# An antibody Fv against an antitoxin, swap by swap

A loop phenylalanine, followed directly by a proline, was the landmark of this site on the target, an antitoxin. The helix leading into that loop added an aspartate, a lysine and an asparagine, so the antibody Fv faced both greasy and polar surfaces.

Target sequence: MKERIISNPDICGGEPCIKGTRIPVHIILSHLAAGDDFDIILKNFPGITIEDIKACLEYASYLATEKEISIS

Starting Fv: VH: QVQLQQSGPELVRPGVSVKISCKGSGHTSTNLGLHWVRQSHVKSLEWIGVINIEFENSNYNQRFKGKATMTVDKSSSTAYLELARLTSEDSAIYYCSRHEYSDKEYERYWGQGTTLTVSS VL: DIMLTQSPLSLPVSLGDQASISCRSSQGLLSLSGDNDLEWYLQKPGQSPKLLIYKASNRTSGVPDRFSGSGSGTDFILKISRVEAEDLGVYYCFQSRDQPYTFGGGTKLEIK

Modelled complex:
């Protein structure tokens, strides 16, 4: 998960992106939210893997847990 | 609707490079992939590779690495295929193809093709 | 690379005949979502390929219902129930399961 998602100010303005690409995590998540399955995403984003898509989901899952902990 | 217009036919000598263009127009919603395919008399249809128009990440068929370079110019909605160190084996019709993926329909939009003839 | 083998290479028919074209894949084409990543194209002389069937069995918009695709895994068939003159040309299968994506060698549908 952490090896596949990086934040580099020079690439995505510091946004979390898939390592080795300029693809932000939120772009992948927005496609999933729109109903695209993994196969559609892999076809639309050549060069990424299933593990990259899962890493985007794990990142979102961590953030959801972190916000809950921070509030309480 | 998506429309793809390719540059005109090319007749070139061996050893040079050529750059084929594919200009897109029309509405696209989810289709971000632009594919290049060539068709020769000997090998028929061969997939060269795909490039994501928005993020410019790409994958090449290994057989075309070093031969083909795909680029895009987002400001003009134009994709390019550059072919290096041409030989007569590169003579073919080169197509760009853009894919529309949706839960209802699976569309392919093809350019008209660009004929490349590499004279011996 | 996934190899697609089409048969026959040439299919002579009379108008009104049923036609069947086979595409055999060297590897399974079933995607993660359970769809077969197999397409059928028709190319008429001097034209770009035109998509007829996607996901092995789904007709694209505007394709007549006399065209049907079937099969799963490695063996796929395109059927034309009543061949018309506009159906003549070269048919290709295509896989988008694994890169490099590959085409079959083509099947020429022609008049006897």
């Amino acid at each position: 998960m952490k090896e596949r998602i990086i934040s580099n100010p020079d690439i995505c303005g510091g946004e979390p992106c898939i390592k080795g690409t300029r693809i932000p995590v939120h772009i992948i998540l927005s496609h999933l939210a729109a109903g695209d399955d993994f196969d559609i995403i892999l076809k639309n984003f050549p060069g990424i893997t299933i593990e990259d898509i899962k890493a985007c989901l794990e990142y979102a899952s961590y953030l959801a847990t972190e916000k809950e902990i921070s509030i309480s | 609707q998506v429309q793809l217009q390719q540059s005109g036919p090319e007749l070139v000598r061996p050893g040079v490079s050529v750059k084929i263009s594919c200009k897109g127009s029309g509405h696209t919603s989810t289709n971000l992939g632009l594919h290049w395919v060539r068709q020769s008399h000997v090998k028929s249809l061969e997939w060269i590779g795909v490039i994501n128009i928005e993020f410019e990440n790409s994958n090449y068929n290994q057989r075309f690495k070093g031969k083909a370079t795909m680029t895009v110019d987002k400001s003009s909605s134009t994709a390019y295929l550059e072919l290096a160190r041409l030989t007569s084996e590169d003579s073919a019709i080169y197509y760009c193809s853009r894919h529309e993926y949706s839960d209802k329909e699976y569309e392919r939009y093809w350019g008209q093709g660009t004929t490349l003839t590499v004279s011996s | 690379d996934i190899m697609l083998t089409q048969s026959p290479l040439s299919l002579p028919v009379s108008l009104g005949d049923q036609a069947s074209i086979s595409c055999r894949s060297s590897q399974g084409l079933l995607s993660l979502s359970g769809d077969n990543d197999l397409e059928w194209y028709l190319q008429k002389p001097g034209q770009s390929p035109k998509l007829l069937i996607y996901k092995a069995s789904n007709r694209t918009s505007g394709v007549p219902d006399r065209f049907s695709g079937s099969g799963s895994g490695t063996d796929f068939i395109l059927k034309i129930s009543r061949v018309e003159a506009e159906d003549l040309g070269v048919y290709y299968c295509f896989q988008s399961r694994d890169q490099p994506y590959t085409f079959g060698g083509g099947t020429k549908l022609e008049i006897k």

All structures and binding outcomes here were predicted by computer, and none was measured. Antibody residues carry HC or LC for heavy or light chain, numbered sequentially along each chain rather than by an antibody scheme. Each round was compared with the baseline, the best design up to that point.

## Round 1: LC S31→R

The swap LC S31→R, in CDR-L1, was predicted to weaken binding sharply. The serine had hydrogen-bonded to target D39, and with arginine the Fv could no longer be placed reliably. Arginine beside an aspartate looks attractive, but there was probably too little room for it where a short hydroxyl side chain had fitted.

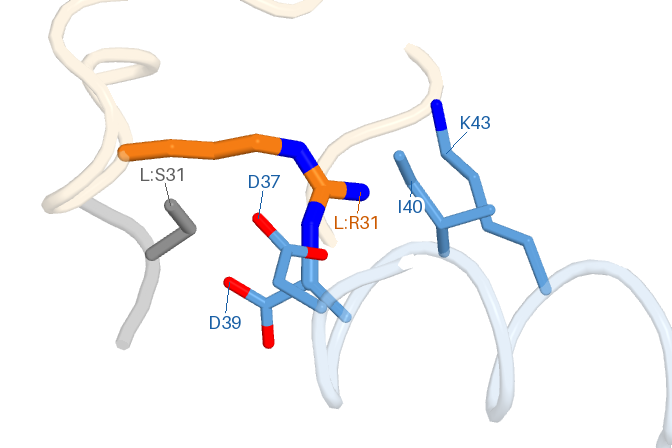
LC S31→R, with the old side chain in gray, the new one in orange, and target D37, D39, I40 and K43 in blue. These views use one predicted model apiece and draw its polar contacts as dashes; the text follows the consensus of the predictions, so the two can differ.

## Round 2: HC T30→L

HC T30→L, in CDR-H1, left predicted binding about where it was. The threonine had only grazed target N44, and leucine found no lasting partner, so its extra hydrophobic surface apparently went unused. The baseline stood.

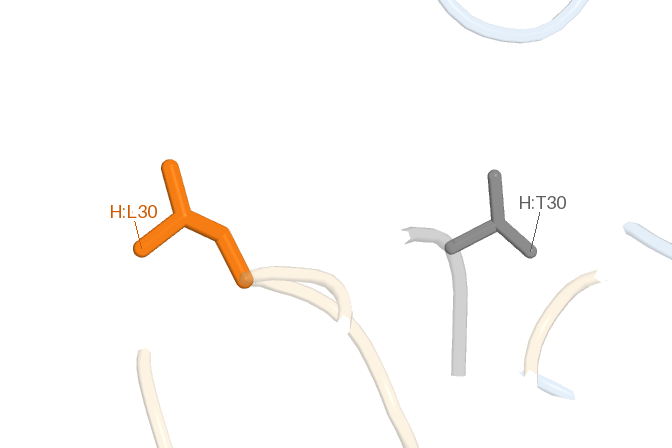
HC T30→L, with the old binder laid onto the new pose and no target residue near enough to draw.

## Round 3: HC Y106→L

In CDR-H3, HC Y106→L ranked level with the baseline and was not kept. Neither side chain engaged the target consistently, which likely explains why the ring could go at no evident cost.

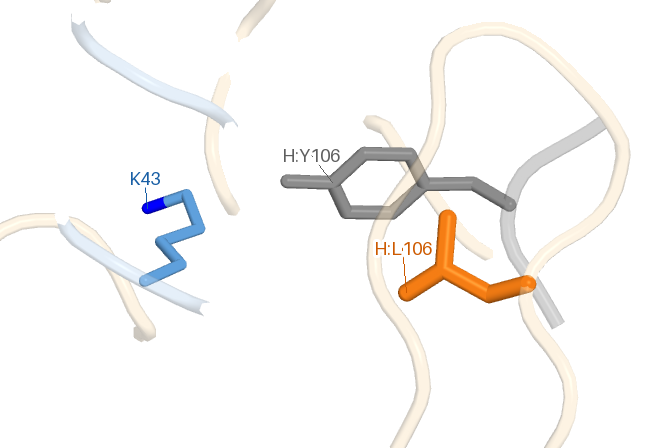
HC Y106→L, shown with target K43.

## Round 4: LC D37→A

The calculation strongly disfavored LC D37→A. This CDR-L1 aspartate had formed a salt bridge with target K43, and the alanine variant gave no trustworthy model of the complex. A methyl group offers a lysine neither a countercharge nor a hydrogen bond, so the lost pairing was the likely cause.

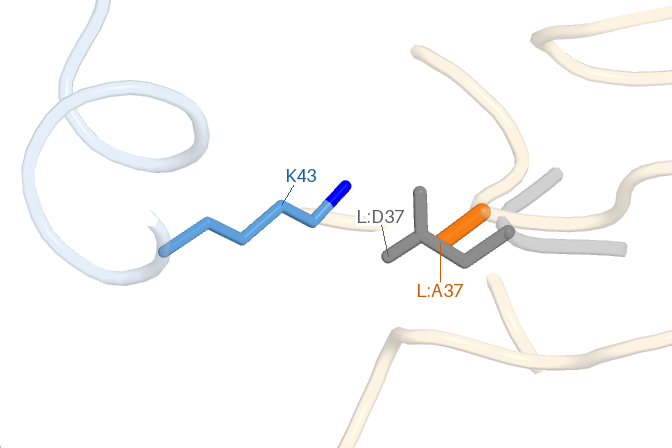
LC D37→A beside target K43.

## Round 5: HC S58→P

HC S58→P, in CDR-H2, made no appreciable difference to the ranking and was set aside. The serine's glancing contact with target P46 disappeared, and HC N52 lost its hold on the target's N44 backbone and P46. Meanwhile HC N57 settled against target T21, and LC S96 hydrogen-bonded to target K43. The gains and losses may have cancelled.

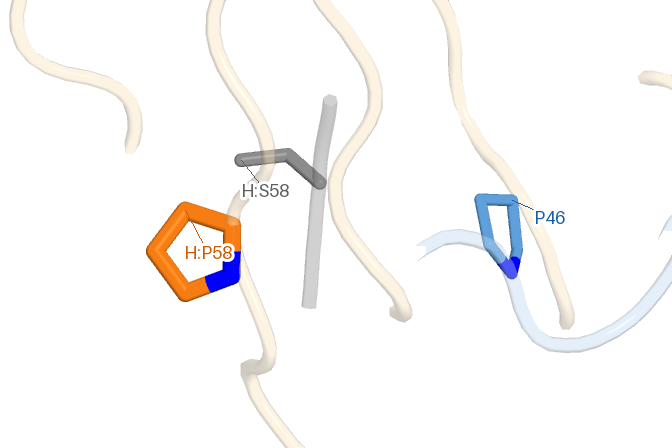
HC S58→P, shown with target P46.

## Round 6: HC F55→L

Predicted binding was far weaker with HC F55→L. The CDR-H2 phenylalanine had rested on a hydrophobic patch made of target I23, P24, I27 and F45, whereas leucine yielded no dependable binding geometry. Although also greasy, leucine lacks the broad, flat ring that presumably spanned this patch.

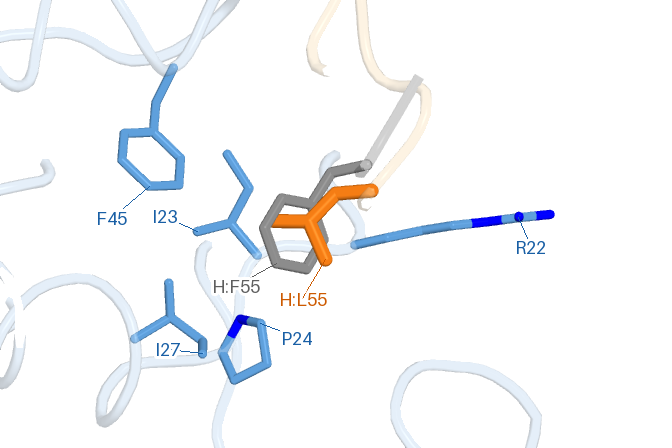
HC F55→L among target R22, I23, P24, I27 and F45.

## Round 7: HC S58→F

HC S58→F was neither favored nor disfavored, so serine stayed. The ring merely brushed target P46 and G47, while elsewhere HC Y101 picked up a contact with target I40. With serine, proline and phenylalanine ranking alike, this position seemed peripheral.

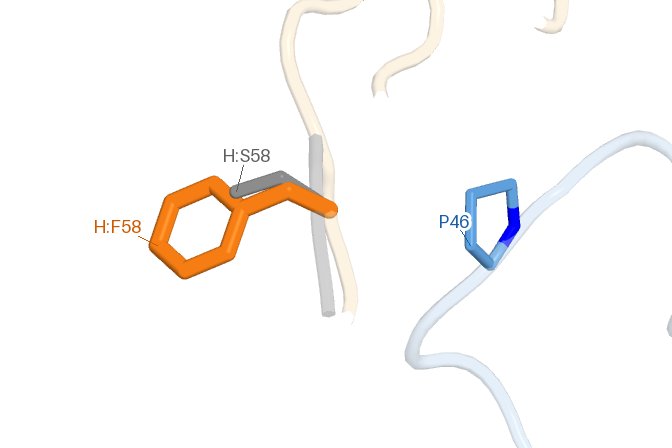
HC S58→F near target P46.

## Round 8: HC F55→I

HC F55→I was predicted to destabilize the complex severely. As with leucine, no reliable arrangement replaced the ring's packing against target I23, P24, I27 and F45. Two differently branched aliphatic residues had now fared alike, suggesting that the patch needed the size or flatness of the aromatic ring.

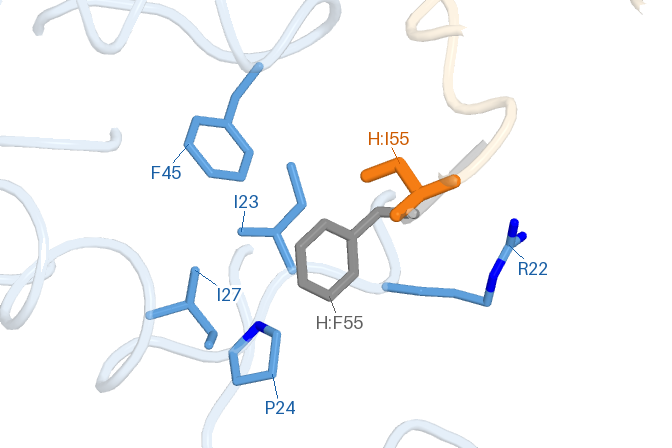
HC F55→I, shown with target R22, I23, P24, I27 and F45.

## Round 9: HC N57→T

HC N57→T, in CDR-H2, ranked better and became the baseline. Asparagine had lain against target P46 and hydrogen-bonded to its backbone. Threonine kept that bond but packed against target T21 instead, plausibly because it carries a hydroxyl and a methyl on one short branch. HC F55 also reached target R22, and LC S96 gained a hydrogen bond to target K43, so the benefit may not have been wholly local.

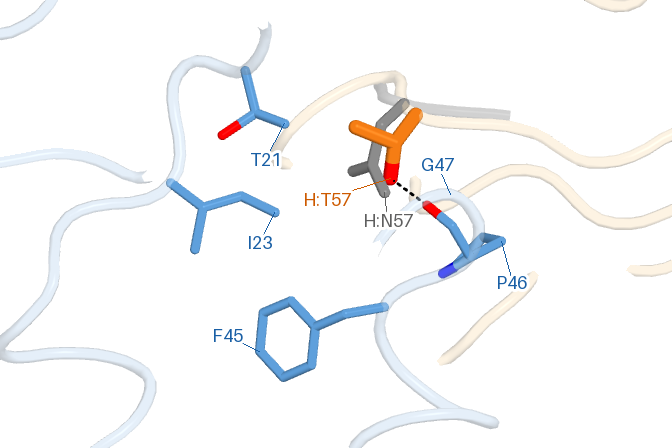
HC N57→T with target T21, I23, F45, P46 and G47.

## Round 10: HC N52→M

HC N52→M, also in CDR-H2, was predicted to weaken binding. Asparagine had hydrogen-bonded to the backbone of target N44 and touched target P46. Methionine lay against target F45 and P46 but gave up the bond. Nearby, HC T57 lost its bond to the target P46 backbone and HC N59 lost its packing on that proline. A contact gained between LC L32 and target I50 evidently did not compensate.

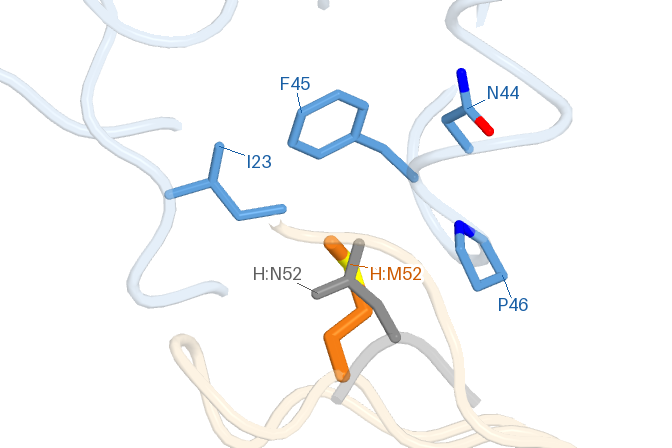
HC N52→M beside target I23, N44, F45 and P46.

## Round 11: HC N52→L

HC N52→L ranked worse than the baseline. Leucine likewise traded the bond to the target N44 backbone for packing on target F45 and P46, with the same losses at HC T57 and HC N59. LC S96 also let go of target K43. New packing appeared between HC N31 and target F45, HC Y106 and target K43, and LC L32 and target I50. Together, the two swaps suggested that added hydrophobic contact could not replace the hydrogen bonds aligning this loop with the target.

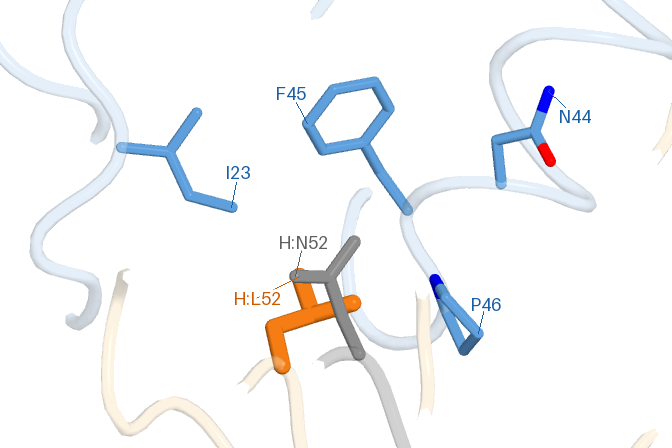
HC N52→L beside target I23, N44, F45 and P46.

## Round 12: HC G33→A

The calculation favored HC G33→A, in CDR-H1, and it was carried forward with HC T57. Glycine had just skimmed target N44, alanine skimmed both target K43 and N44, and HC F55 lost its contact with target R22. These small changes did not explain the gain. Alanine may have restricted the loop's flexibility or filled a small gap.

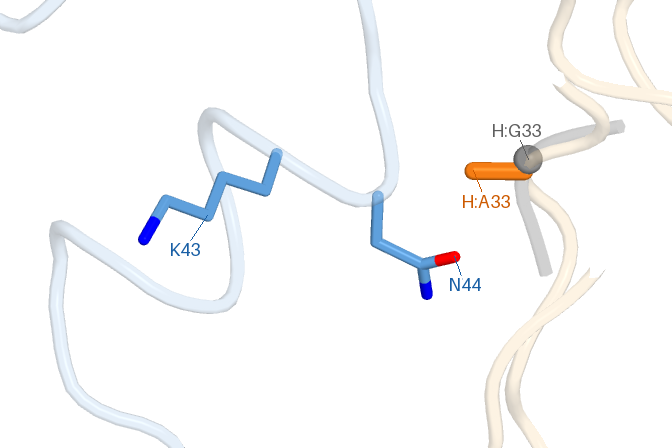
HC G33→A near target K43 and N44.

## Round 13: HC L32→Y

Next door, HC L32→Y was predicted to strengthen binding, and it joined the baseline. Leucine had packed against target F45 and used its own backbone to hydrogen-bond to target N44, whereas tyrosine made only faint contact with that asparagine. The direct contacts therefore could not account for the result, although an effect on the shape of CDR-H1 was conceivable.

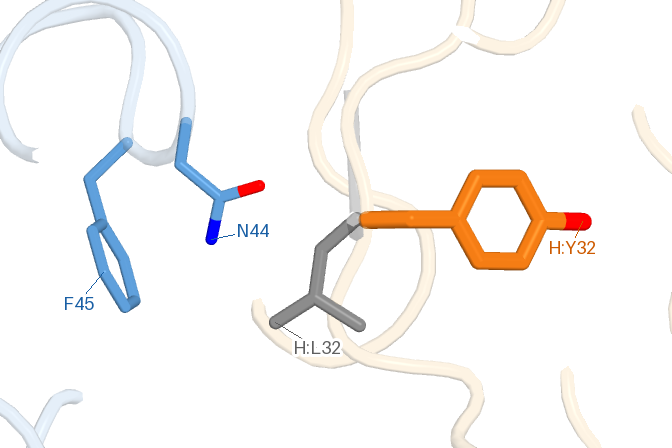
HC L32→Y, shown with target N44 and F45.

## Round 14: LC R97→K

With LC R97→K, in CDR-L3, predicted binding was essentially unchanged, and arginine was retained. Its salt bridge to target D39 was not reproduced by lysine, which found no stable partner on the target. LC S31, LC L32 and LC S33 also lost hydrogen bonds to target D39, and LC D37 came close to that like charge. Such changes would ordinarily carry a penalty, and the contacts did not reveal why none appeared.

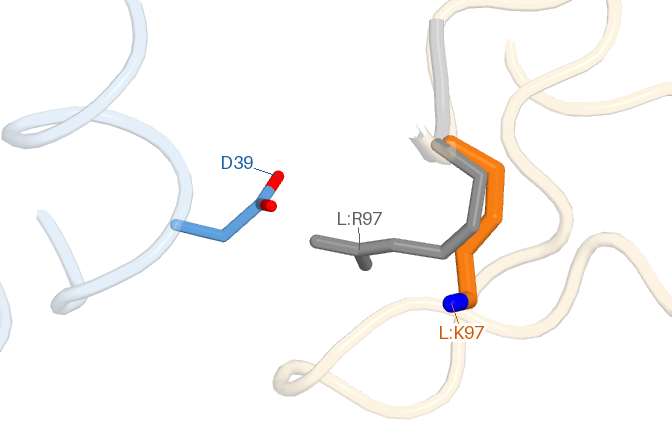
LC R97→K, shown with target D39.

## Round 15: HC Y101→F

HC Y101→F, in CDR-H3, ranked about even with the baseline and was not adopted. Both rings leaned on target I40 and K43, implying that the tyrosine hydroxyl added little.

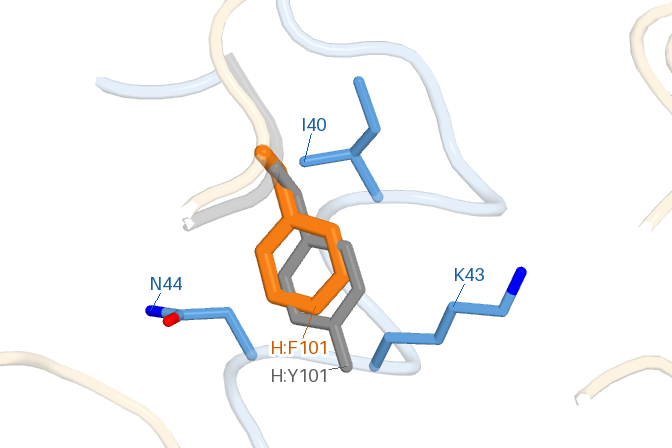
HC Y101→F with target I40, K43 and N44.

## Round 16: HC N59→S

The calculation was indifferent to HC N59→S, in CDR-H2, and the baseline held. Asparagine had packed against target P46, while the shorter serine only brushed target P46 and G47. HC T57 gained contact with target I23 and LC S33 lost a hydrogen bond to target D39, perhaps leaving the balance much the same.

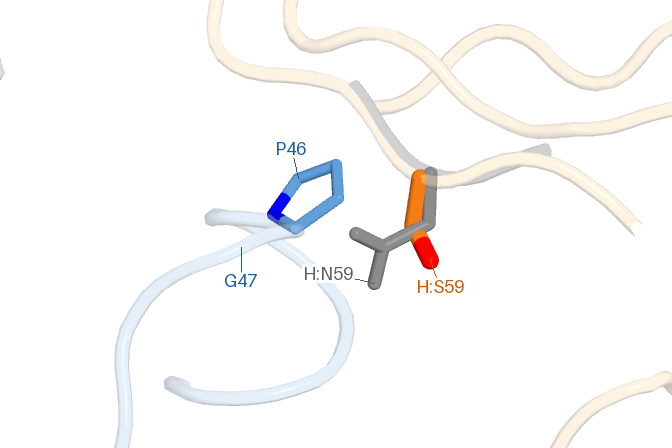
HC N59→S near target P46 and G47.

## The final design

The best design combined HC N57→T, HC G33→A and HC L32→Y. It ranked far better than the start, and its interface was predicted with confidence.

Final Fv: VH: QVQLQQSGPELVRPGVSVKISCKGSGHTSTNYALHWVRQSHVKSLEWIGVINIEFETSNYNQRFKGKATMTVDKSSSTAYLELARLTSEDSAIYYCSRHEYSDKEYERYWGQGTTLTVSS VL: DIMLTQSPLSLPVSLGDQASISCRSSQGLLSLSGDNDLEWYLQKPGQSPKLLIYKASNRTSGVPDRFSGSGSGTDFILKISRVEAEDLGVYYCFQSRDQPYTFGGGTKLEIK

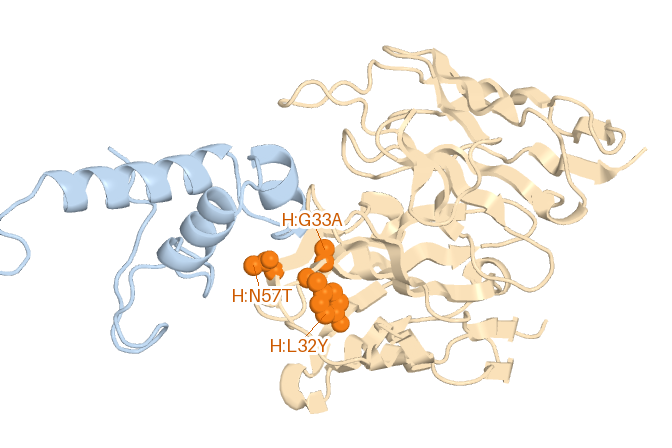
The whole final complex, with the target in pale blue, the binder in pale orange, and side chains that differ from the start as orange spheres.

## What this target wanted from a binder

On the hydrophobic patch of target I23, P24, I27 and F45, the predictions favored an aromatic ring, supplied by HC F55. Beside it they favored short polar side chains that bonded to the target's backbone: HC N52 to target N44, and HC T57 to target P46, with the threonine also packing against target T21. In the final model, HC V50 and HC N59 rested on target P46, while HC N31 lay against target F45 and hydrogen-bonded to target H31 and N44. HC Y32 and HC A33 were preferred despite scant direct contact.

On the charged side, the predictions favored an acid, LC D37, opposite target K43, and a small hydrogen-bonding residue, LC S31, at target D39. LC S96 also bonded to that lysine, and LC L32, LC S33 and LC R97 surrounded that aspartate, although the arginine's salt bridge appeared dispensable. Either tyrosine or phenylalanine served at HC 101, over target I40 and K43.

The calculation argued against trading HC F55 for an aliphatic residue, making HC N52 hydrophobic, removing the acid at LC D37, or putting a long, charged side chain in place of LC S31. The swaps tried at the fringe, at HC 30, HC 58 and HC 106, brought no predicted gain.